The target was an HPr domain-containing protein from Collinsella, possibly a single domain of it: MLAACRAMGRGRAVELRRCRVVITFSHTITTPQGLHARPVVVICRAVLDHLSSVSVQLGERGASGSDMVGLMGLDGRGGDTLTFTIDGPDEHEVATEIRAICTQML

The starting binder was a nanobody: QVQLVESGGGSVQPGGSLRLSCVVSGYGYRVLSVGWFRQVPGKGLEWVSGIPIGSGRTYYADSVKGRFTISQDNAKNTVYLQMNSLKPEDTAMYYCAAIAFNLETRRRNLYWGKGTQVTVSS

Predicted starting complex, target first:
Amino acid sequence: MLAACRAMGRGRAVELRRCRVVITFSHTITTPQGLHARPVVVICRAVLDHLSSVSVQLGERGASGSDMVGLMGLDGRGGDTLTFTIDGPDEHEVATEIRAICTQML
Amino acid sequence: QVQLVESGGGSVQPGGSLRLSCVVSGYGYRVLSVGWFRQVPGKGLEWVSGIPIGSGRTYYADSVKGRFTISQDNAKNTVYLQMNSLKPEDTAMYYCAAIAFNLETRRRNLYWGKGTQVTVSS
Repeated sequence: MLAACRAMGRGRAVELRRCRVVITFSHTITTPQGLHARPVVVICRAVLDHLSSVSVQLGERGASGSDMVGLMGLDGRGGDTLTFTIDGPDEHEVATEIRAICTQML
Repeated sequence: QVQLVESGGGSVQPGGSLRLSCVVSGYGYRVLSVGWFRQVPGKGLEWVSGIPIGSGRTYYADSVKGRFTISQDNAKNTVYLQMNSLKPEDTAMYYCAAIAFNLETRRRNLYWGKGTQVTVSS
């Protein structure tokens, strides 16, 4: 959980509004095939089946988890580290799924 | 609701050319990107090429760079894959896939065509 930020509230002198909470984690690719078609399609399907937005970063390059063409364009290879940022109402479920995909296929 | 129909497959000799088409139809959607994939029976799915609609930046797998060209004709809702210098290893079922935004539900989804066969025989 990122730190909660201060929020302006309704009629109370001291109220806090929650900042947006996002999940961020990284995975280093261990397979020689890298971020190839099969894991990309599986990641994209998982993201599309949920409400949360997902961004995937590789160094300076980034793509949305719902963007199959963009994910392929990252050109992730063995030894590269992918960083996932997940934000939304079902972010914990999505994070769990993406972690599993990374462990099983990357 | 969104339908993708591939066409243009067939049999050619090595060194030949084919042009595949992917026609995207459906109302109330905005297509965001289209990609081409291929699969040989008993082998895994392989990415070939992709294009974000609008920007026109093109992406290619290393195995096809310099031989294949992806393009779009937005007036016809069609994405093309021009395949030149074909090799026996290009033999596969070719599928187009699209990410499209549903204007009513405001959600994206992934849609697949049924595929078109490309056979390159020596």

Numbering runs sequentially along each chain, not by an antibody scheme. All structures and binding effects described here, however plausible, were predicted rather than measured.

The site was largely helical and hydrophobic. Binder Phe37, Ile99 and Leu110 gathered around target Met68, while binder Ser33 and Tyr59 rested on target Val69. The binder's framework also covered target Ala37, Val41 and Met72. Among the polar contacts, binder Asp62 formed a salt bridge with target Arg77. In CDR3, Arg107 hydrogen-bonded to the backbone of target Leu48 and His50, Arg108 to target Ser66, and Asn109 to target Arg45. Every substitution below was made in the binder, on the running best.

The first mutant combined Gly50Tyr, Ile99Arg and Arg107Lys and was predicted to diminish binding sharply. It could not be placed reliably on the target. One possible cause was the arrival of a charge where isoleucine had lain against the nonpolar target Met68.

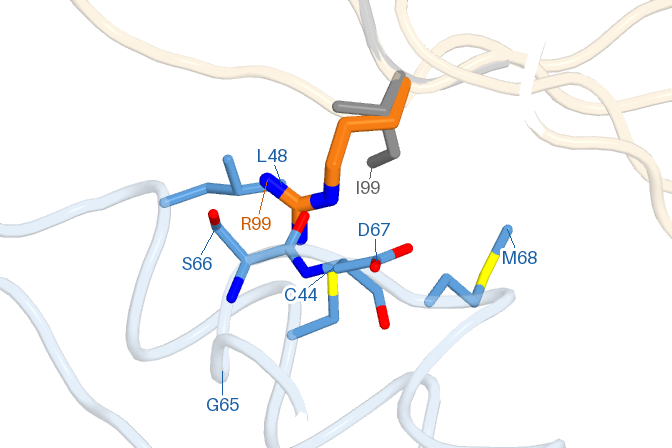
Ile99Arg is shown near target Leu48, Asp67 and Met68, with the old side chain gray, the new one orange and target residues blue. The close-ups each come from a single predicted structure, whose polar contacts are dashed; the text follows the consensus of the predictions, so the two can differ.

With Asn109Gly alone, the modelled interaction got weaker. Glycine gave up the hydrogen bond to target Arg45 and only grazed target Leu48, suggesting that the asparagine's amide was useful in the starting CDR3.

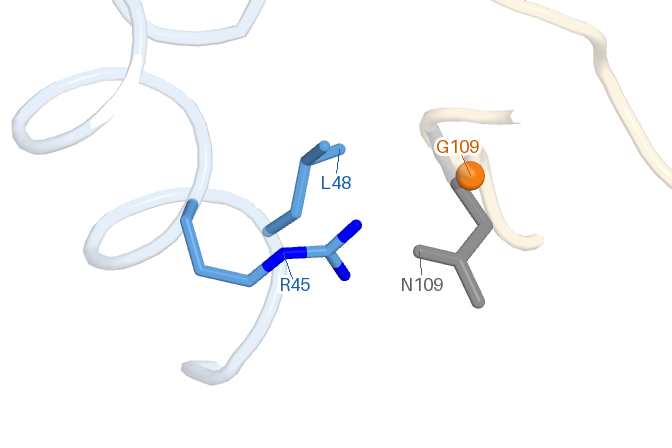
Asn109Gly is shown beside target Arg45 and Leu48.

Tyr29Ile, in CDR1, was predicted to be tolerated, with essentially no change. Neither side chain made a lasting contact with the target, and the starting design remained the running best.

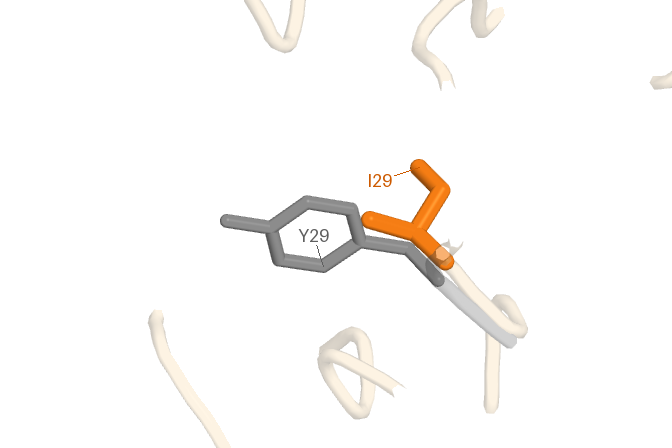
Tyr29Ile is shown with no target residue near enough to draw.

The mutant carrying Gly35Glu, Ile51Leu, Tyr59Arg and Arg108Ile was expected to be a far weaker binder, and its position was uncertain. It brought two charges to positions near the hydrophobic target Val69, and isoleucine had no polar group to replace the arginine's bond to target Ser66. Either could have contributed.

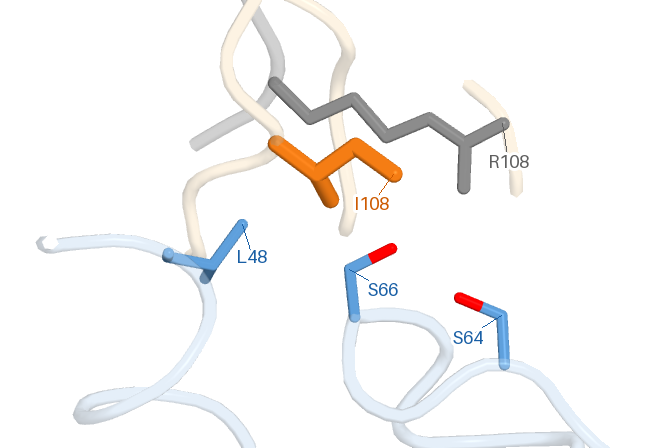
Arg108Ile appears with target Leu48, Ser64 and Ser66.

For Gly35Phe, Ile99Met, Arg107Ser and Asn109Asp together, the predicted effect was strongly negative. No dependable complex emerged. A phenyl ring may not have fitted where glycine had skimmed target Val69, although three contacting CDR3 residues changed as well.

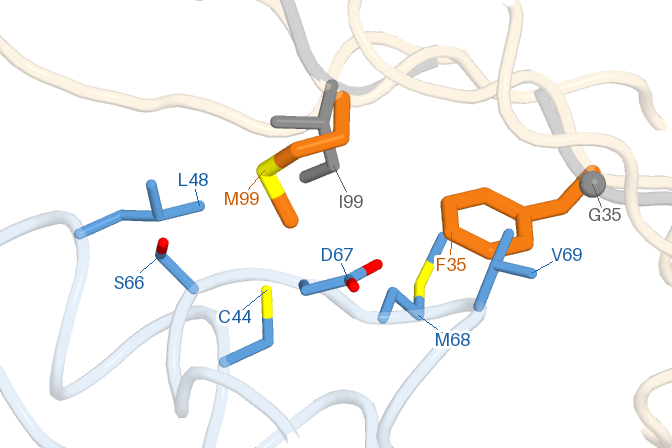
Ile99Met and Gly35Phe appear with target Leu48, Met68 and Val69.

Combining Ile51Ser, Arg108Lys, Asn109Tyr and Leu110Val was predicted to be severely damaging, and left the binding geometry unresolved. The shorter valine may have lost the leucine's reach to target Met68, or tyrosine may have crowded target Arg45.

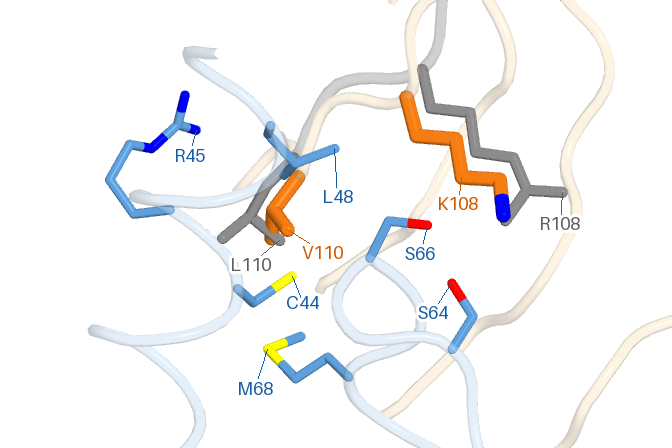
Arg108Lys and Leu110Val are drawn near target Arg45, Ser66 and Met68.

Tyr59His, Arg107Gly and Arg108Tyr made the modelled interaction much weaker. The mutant had no reliable placement, so the cause stayed unclear. It had shrunk the ring covering target Val69 and Gly73 and removed two hydrogen-bonding arginines at once.

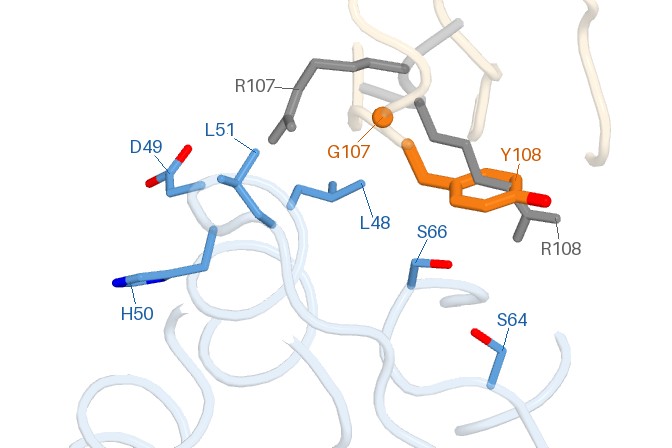
Arg108Tyr and Arg107Gly are drawn near target Leu48, His50 and Ser66.

Leu110Tyr by itself was predicted to diminish binding greatly. Leucine had nestled against target Met68, whereas the tyrosine mutant found no convincing fit. This spot probably lacked room for a longer, rigid side chain with a polar tip.

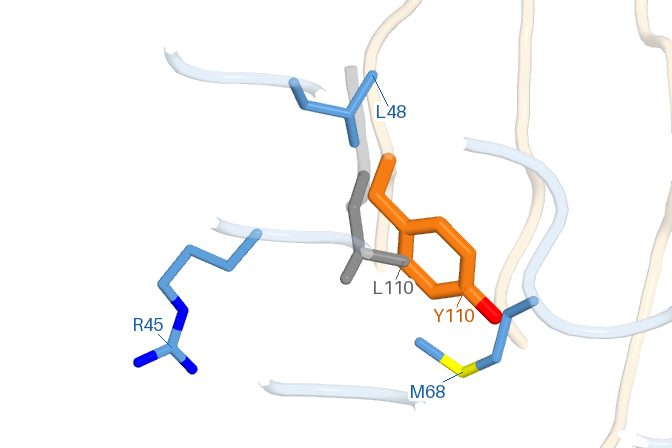
Leu110Tyr is shown among target Arg45, Leu48 and Met68.

Tyr29Ile, Ile99Leu and Asn109Gly together were predicted to boost binding, and all three entered the running best. Where Ile99 had touched target Met68, Leu99 lay along target Ser66 and Asp67. New hydrogen bonds joined binder Ser33 to target Asp67 and binder Arg108 to target Ser64. Binder Ile29 made no stable contact, and Gly109 again only brushed target Leu48. Since those two substitutions had been neutral and unfavorable on their own, leucine was the likeliest source of the gain, perhaps because branching farther from the backbone suited this target loop. It was never tested alone, however, and may have needed the glycine's flexibility.

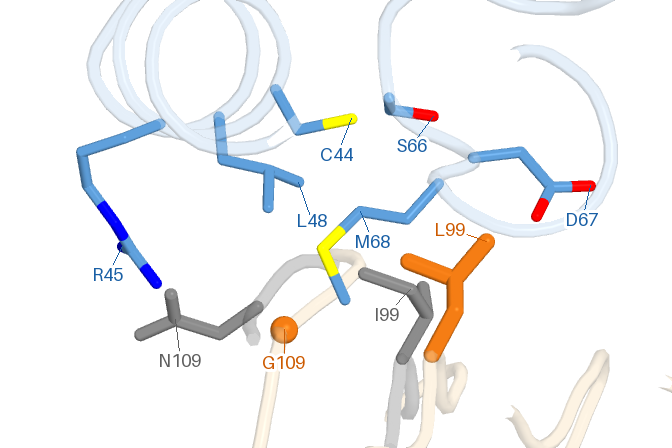
Ile99Leu and Asn109Gly are shown with target Arg45, Leu48, Ser66, Asp67 and Met68.

A mutant with Gly50Ala, Ile51Val, Pro52Thr and Gly109Tyr was expected to be a much weaker binder. Its orientation was undefined. All three CDR2 positions had bordered target Val69, so reshaping them may have spoiled that fit, as might a bulky ring beside target Leu48.

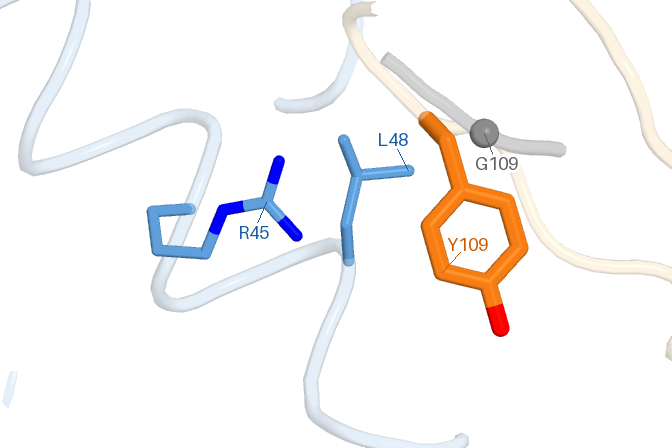
Gly109Tyr appears next to target Arg45 and Leu48.

The single substitution Arg108Lys was predicted to be advantageous and was carried forward. Lysine kept the positive charge and the hydrogen bond to target Ser66 but dropped the one to target Ser64, so the contacts did not explain the gain. The same substitution had belonged to an earlier mutant that fared badly, a reminder that a group's outcome need not apply to each member.

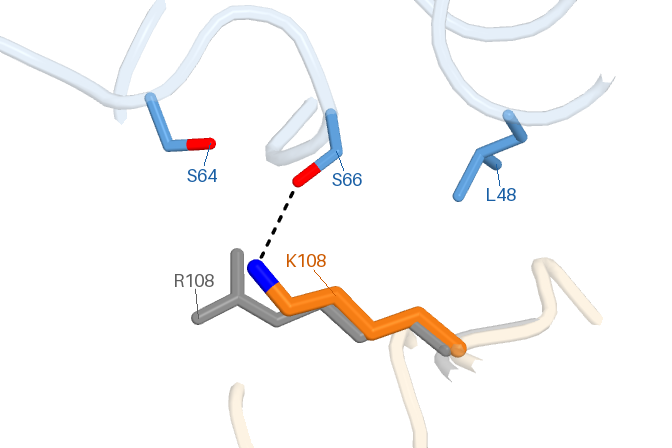
Arg108Lys appears next to target Leu48, Ser64 and Ser66.

Val34Pro, Gly35Lys, Pro52Gly and Leu110Tyr had a heavily negative predicted effect. The nanobody docked differently: its Lys35 paired with target Glu93 and the backbone of target Pro89, and its Tyr110 lay on target Leu16 and Pro89. Binder positions 34 and 52 lost touch with target Val69. The new contacts apparently did not make up for the old ones.

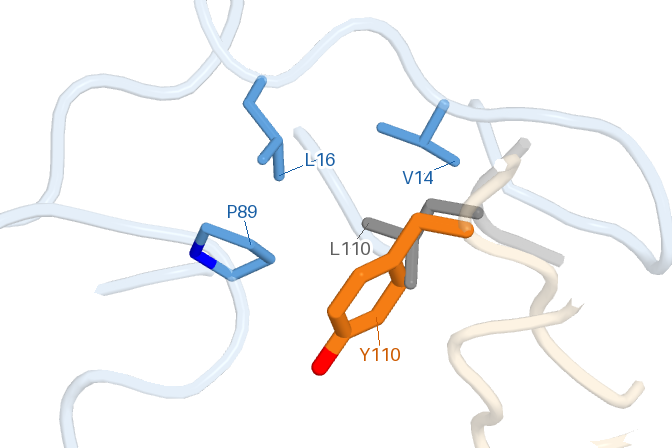
Leu110Tyr is drawn with target Val14, Leu16 and Pro89.

With Ser33Glu, Gly50Thr and Arg107Tyr, the modelled interaction became far weaker, and no trustworthy arrangement was found. Serine had hydrogen-bonded to target Asp67, and a glutamate there could have been repelled by that carboxylate, though the other substitutions may have shared the blame.

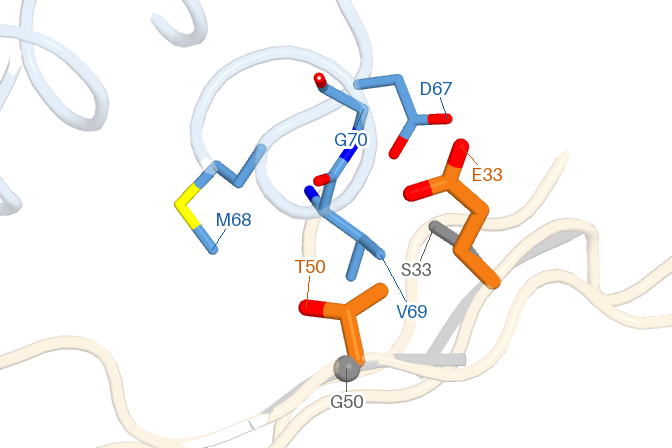
Ser33Glu and Gly50Thr are drawn with target Asp67, Met68 and Val69.

The mutant bearing Val31Ile, Leu32Glu, Pro52Ser and Ala100Val was expected to be a stronger binder and became the running best. Binder positions 31, 32 and 100 had no persistent target contact before or after. Serine touched target Val69 more lightly than proline had, and binder Lys108 lost its bond to target Ser66. The contacts therefore offered no explanation. A change in loop shape was possible, but no one substitution could be credited.

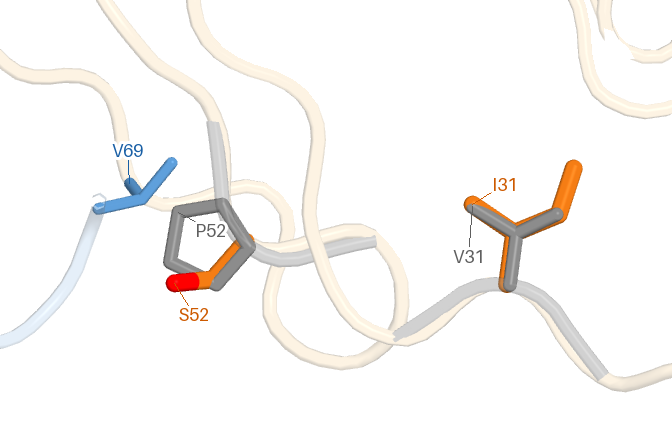
Pro52Ser and Val31Ile are shown with target Val69.

Ser33Arg, Val34Met, Ser52Tyr and Arg107Leu were jointly predicted to be very damaging. The complex was poorly defined. Two small serines beside target Val69 had become large residues, which plausibly crowded the surface and broke the hydrogen bond to target Asp67.

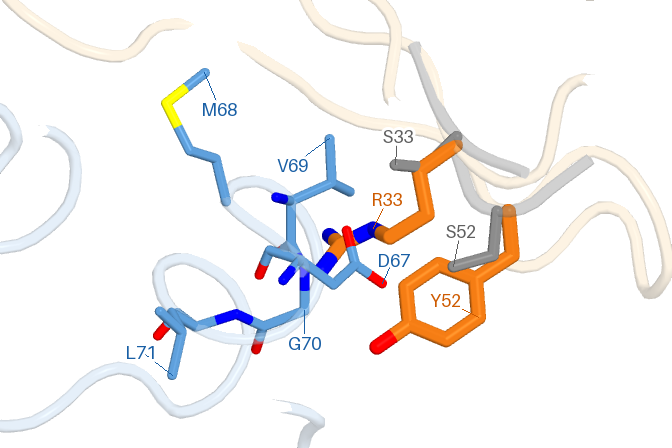
Ser33Arg and Ser52Tyr are shown near target Asp67, Val69 and Gly70.

Introducing Ser33Ala, Tyr59Arg and Leu99His was predicted to diminish binding steeply. The nanobody shifted, its Arg59 leaving target Val69 and Gly73 for salt bridges with target Asp49 and Glu97. Binder His99 bonded to the backbone of target Leu51, and binder Ala33 had no hydroxyl to offer target Asp67. Once again, fresh salt bridges seemed a poor exchange for the original fit.

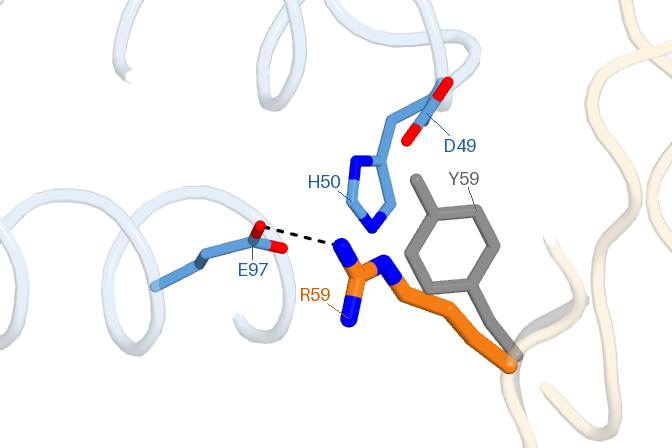
Tyr59Arg appears with target Asp49, His50 and Glu97.

The predicted effect of Ser33Trp, Ser52Asp, Tyr59Trp and Leu99Ile was strongly negative, with no clear binding mode. Two tryptophans may have been too bulky around target Val69, and the mutant also gave up the leucine that had fitted against target Leu48, Ser66 and Asp67.

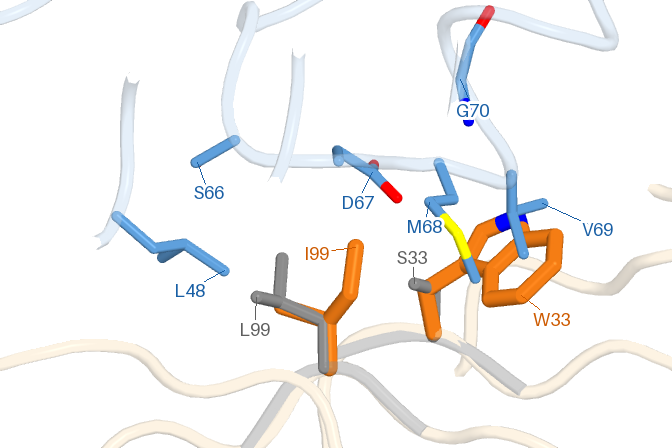
Leu99Ile and Ser33Trp appear with target Leu48, Ser66, Asp67 and Val69.

Ser33Gly, Tyr59Phe, Arg107Val and Leu110Phe gave a mutant expected to be a far weaker binder. It could not be positioned with any certainty. Possible causes included losing the hydroxyl that had engaged target Asp67 and, as with Leu110Tyr, forcing a ring against target Met68.

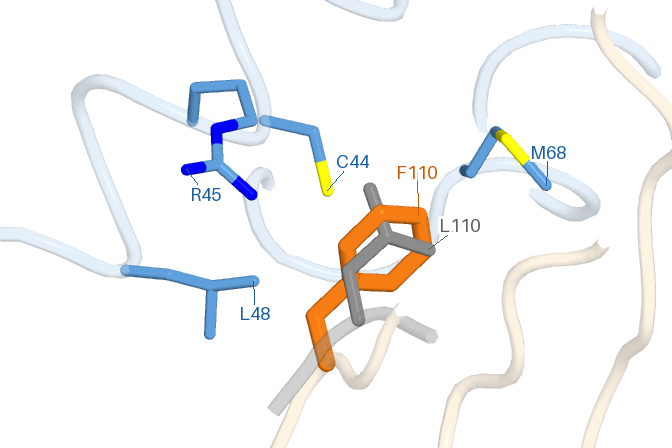
Leu110Phe is drawn among target Cys44, Arg45, Leu48 and Met68.

The best design overall carried Tyr29Ile, Val31Ile, Leu32Glu, Pro52Ser, Ile99Leu, Ala100Val, Arg108Lys and Asn109Gly. It was expected to be a far stronger binder than the start, and its interface was modelled with confidence. Its sequence was: QVQLVESGGGSVQPGGSLRLSCVVSGYGIRIESVGWFRQVPGKGLEWVSGISIGSGRTYYADSVKGRFTISQDNAKNTVYLQMNSLKPEDTAMYYCAALVFNLETRRKGLYWGKGTQVTVSS

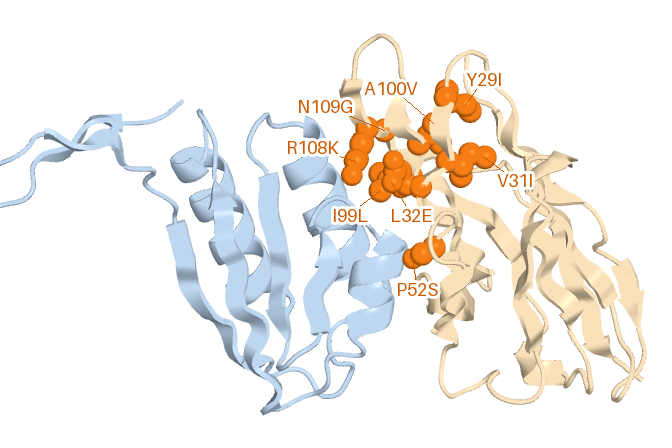
The final complex is shown with the target pale blue, the binder pale orange and side chains that differ from the start as orange spheres.

Taken together, the predictions favored close hydrophobic cover of target Met68, Val69 and their neighbors. In the binder this came from aromatic Phe37, Trp47, Tyr59 and Trp112 and aliphatic Leu45 and Leu110. They also favored a binder with leucine at 99, against target Leu48, Ser66 and Asp67, and a small hydrogen-bond donor, serine, at 33 facing target Asp67. Binder Asp62 supplied an acid for target Arg77, and binder Arg107 a hydrogen bond to the backbone of target Leu48. At binder position 108, lysine was preferred to arginine. The framework contacts were never varied, and binder positions 33, 59, 99 and 107 changed only in groups, so their preferences remained inferences.

The clearest thing the predictions disfavored was tyrosine in place of binder Leu110. More tentatively, they argued against bulk or charge at binder positions 33, 35 and 50, against replacing binder Tyr59 or Arg107, and against changing several residues around target Met68 and Val69 at once.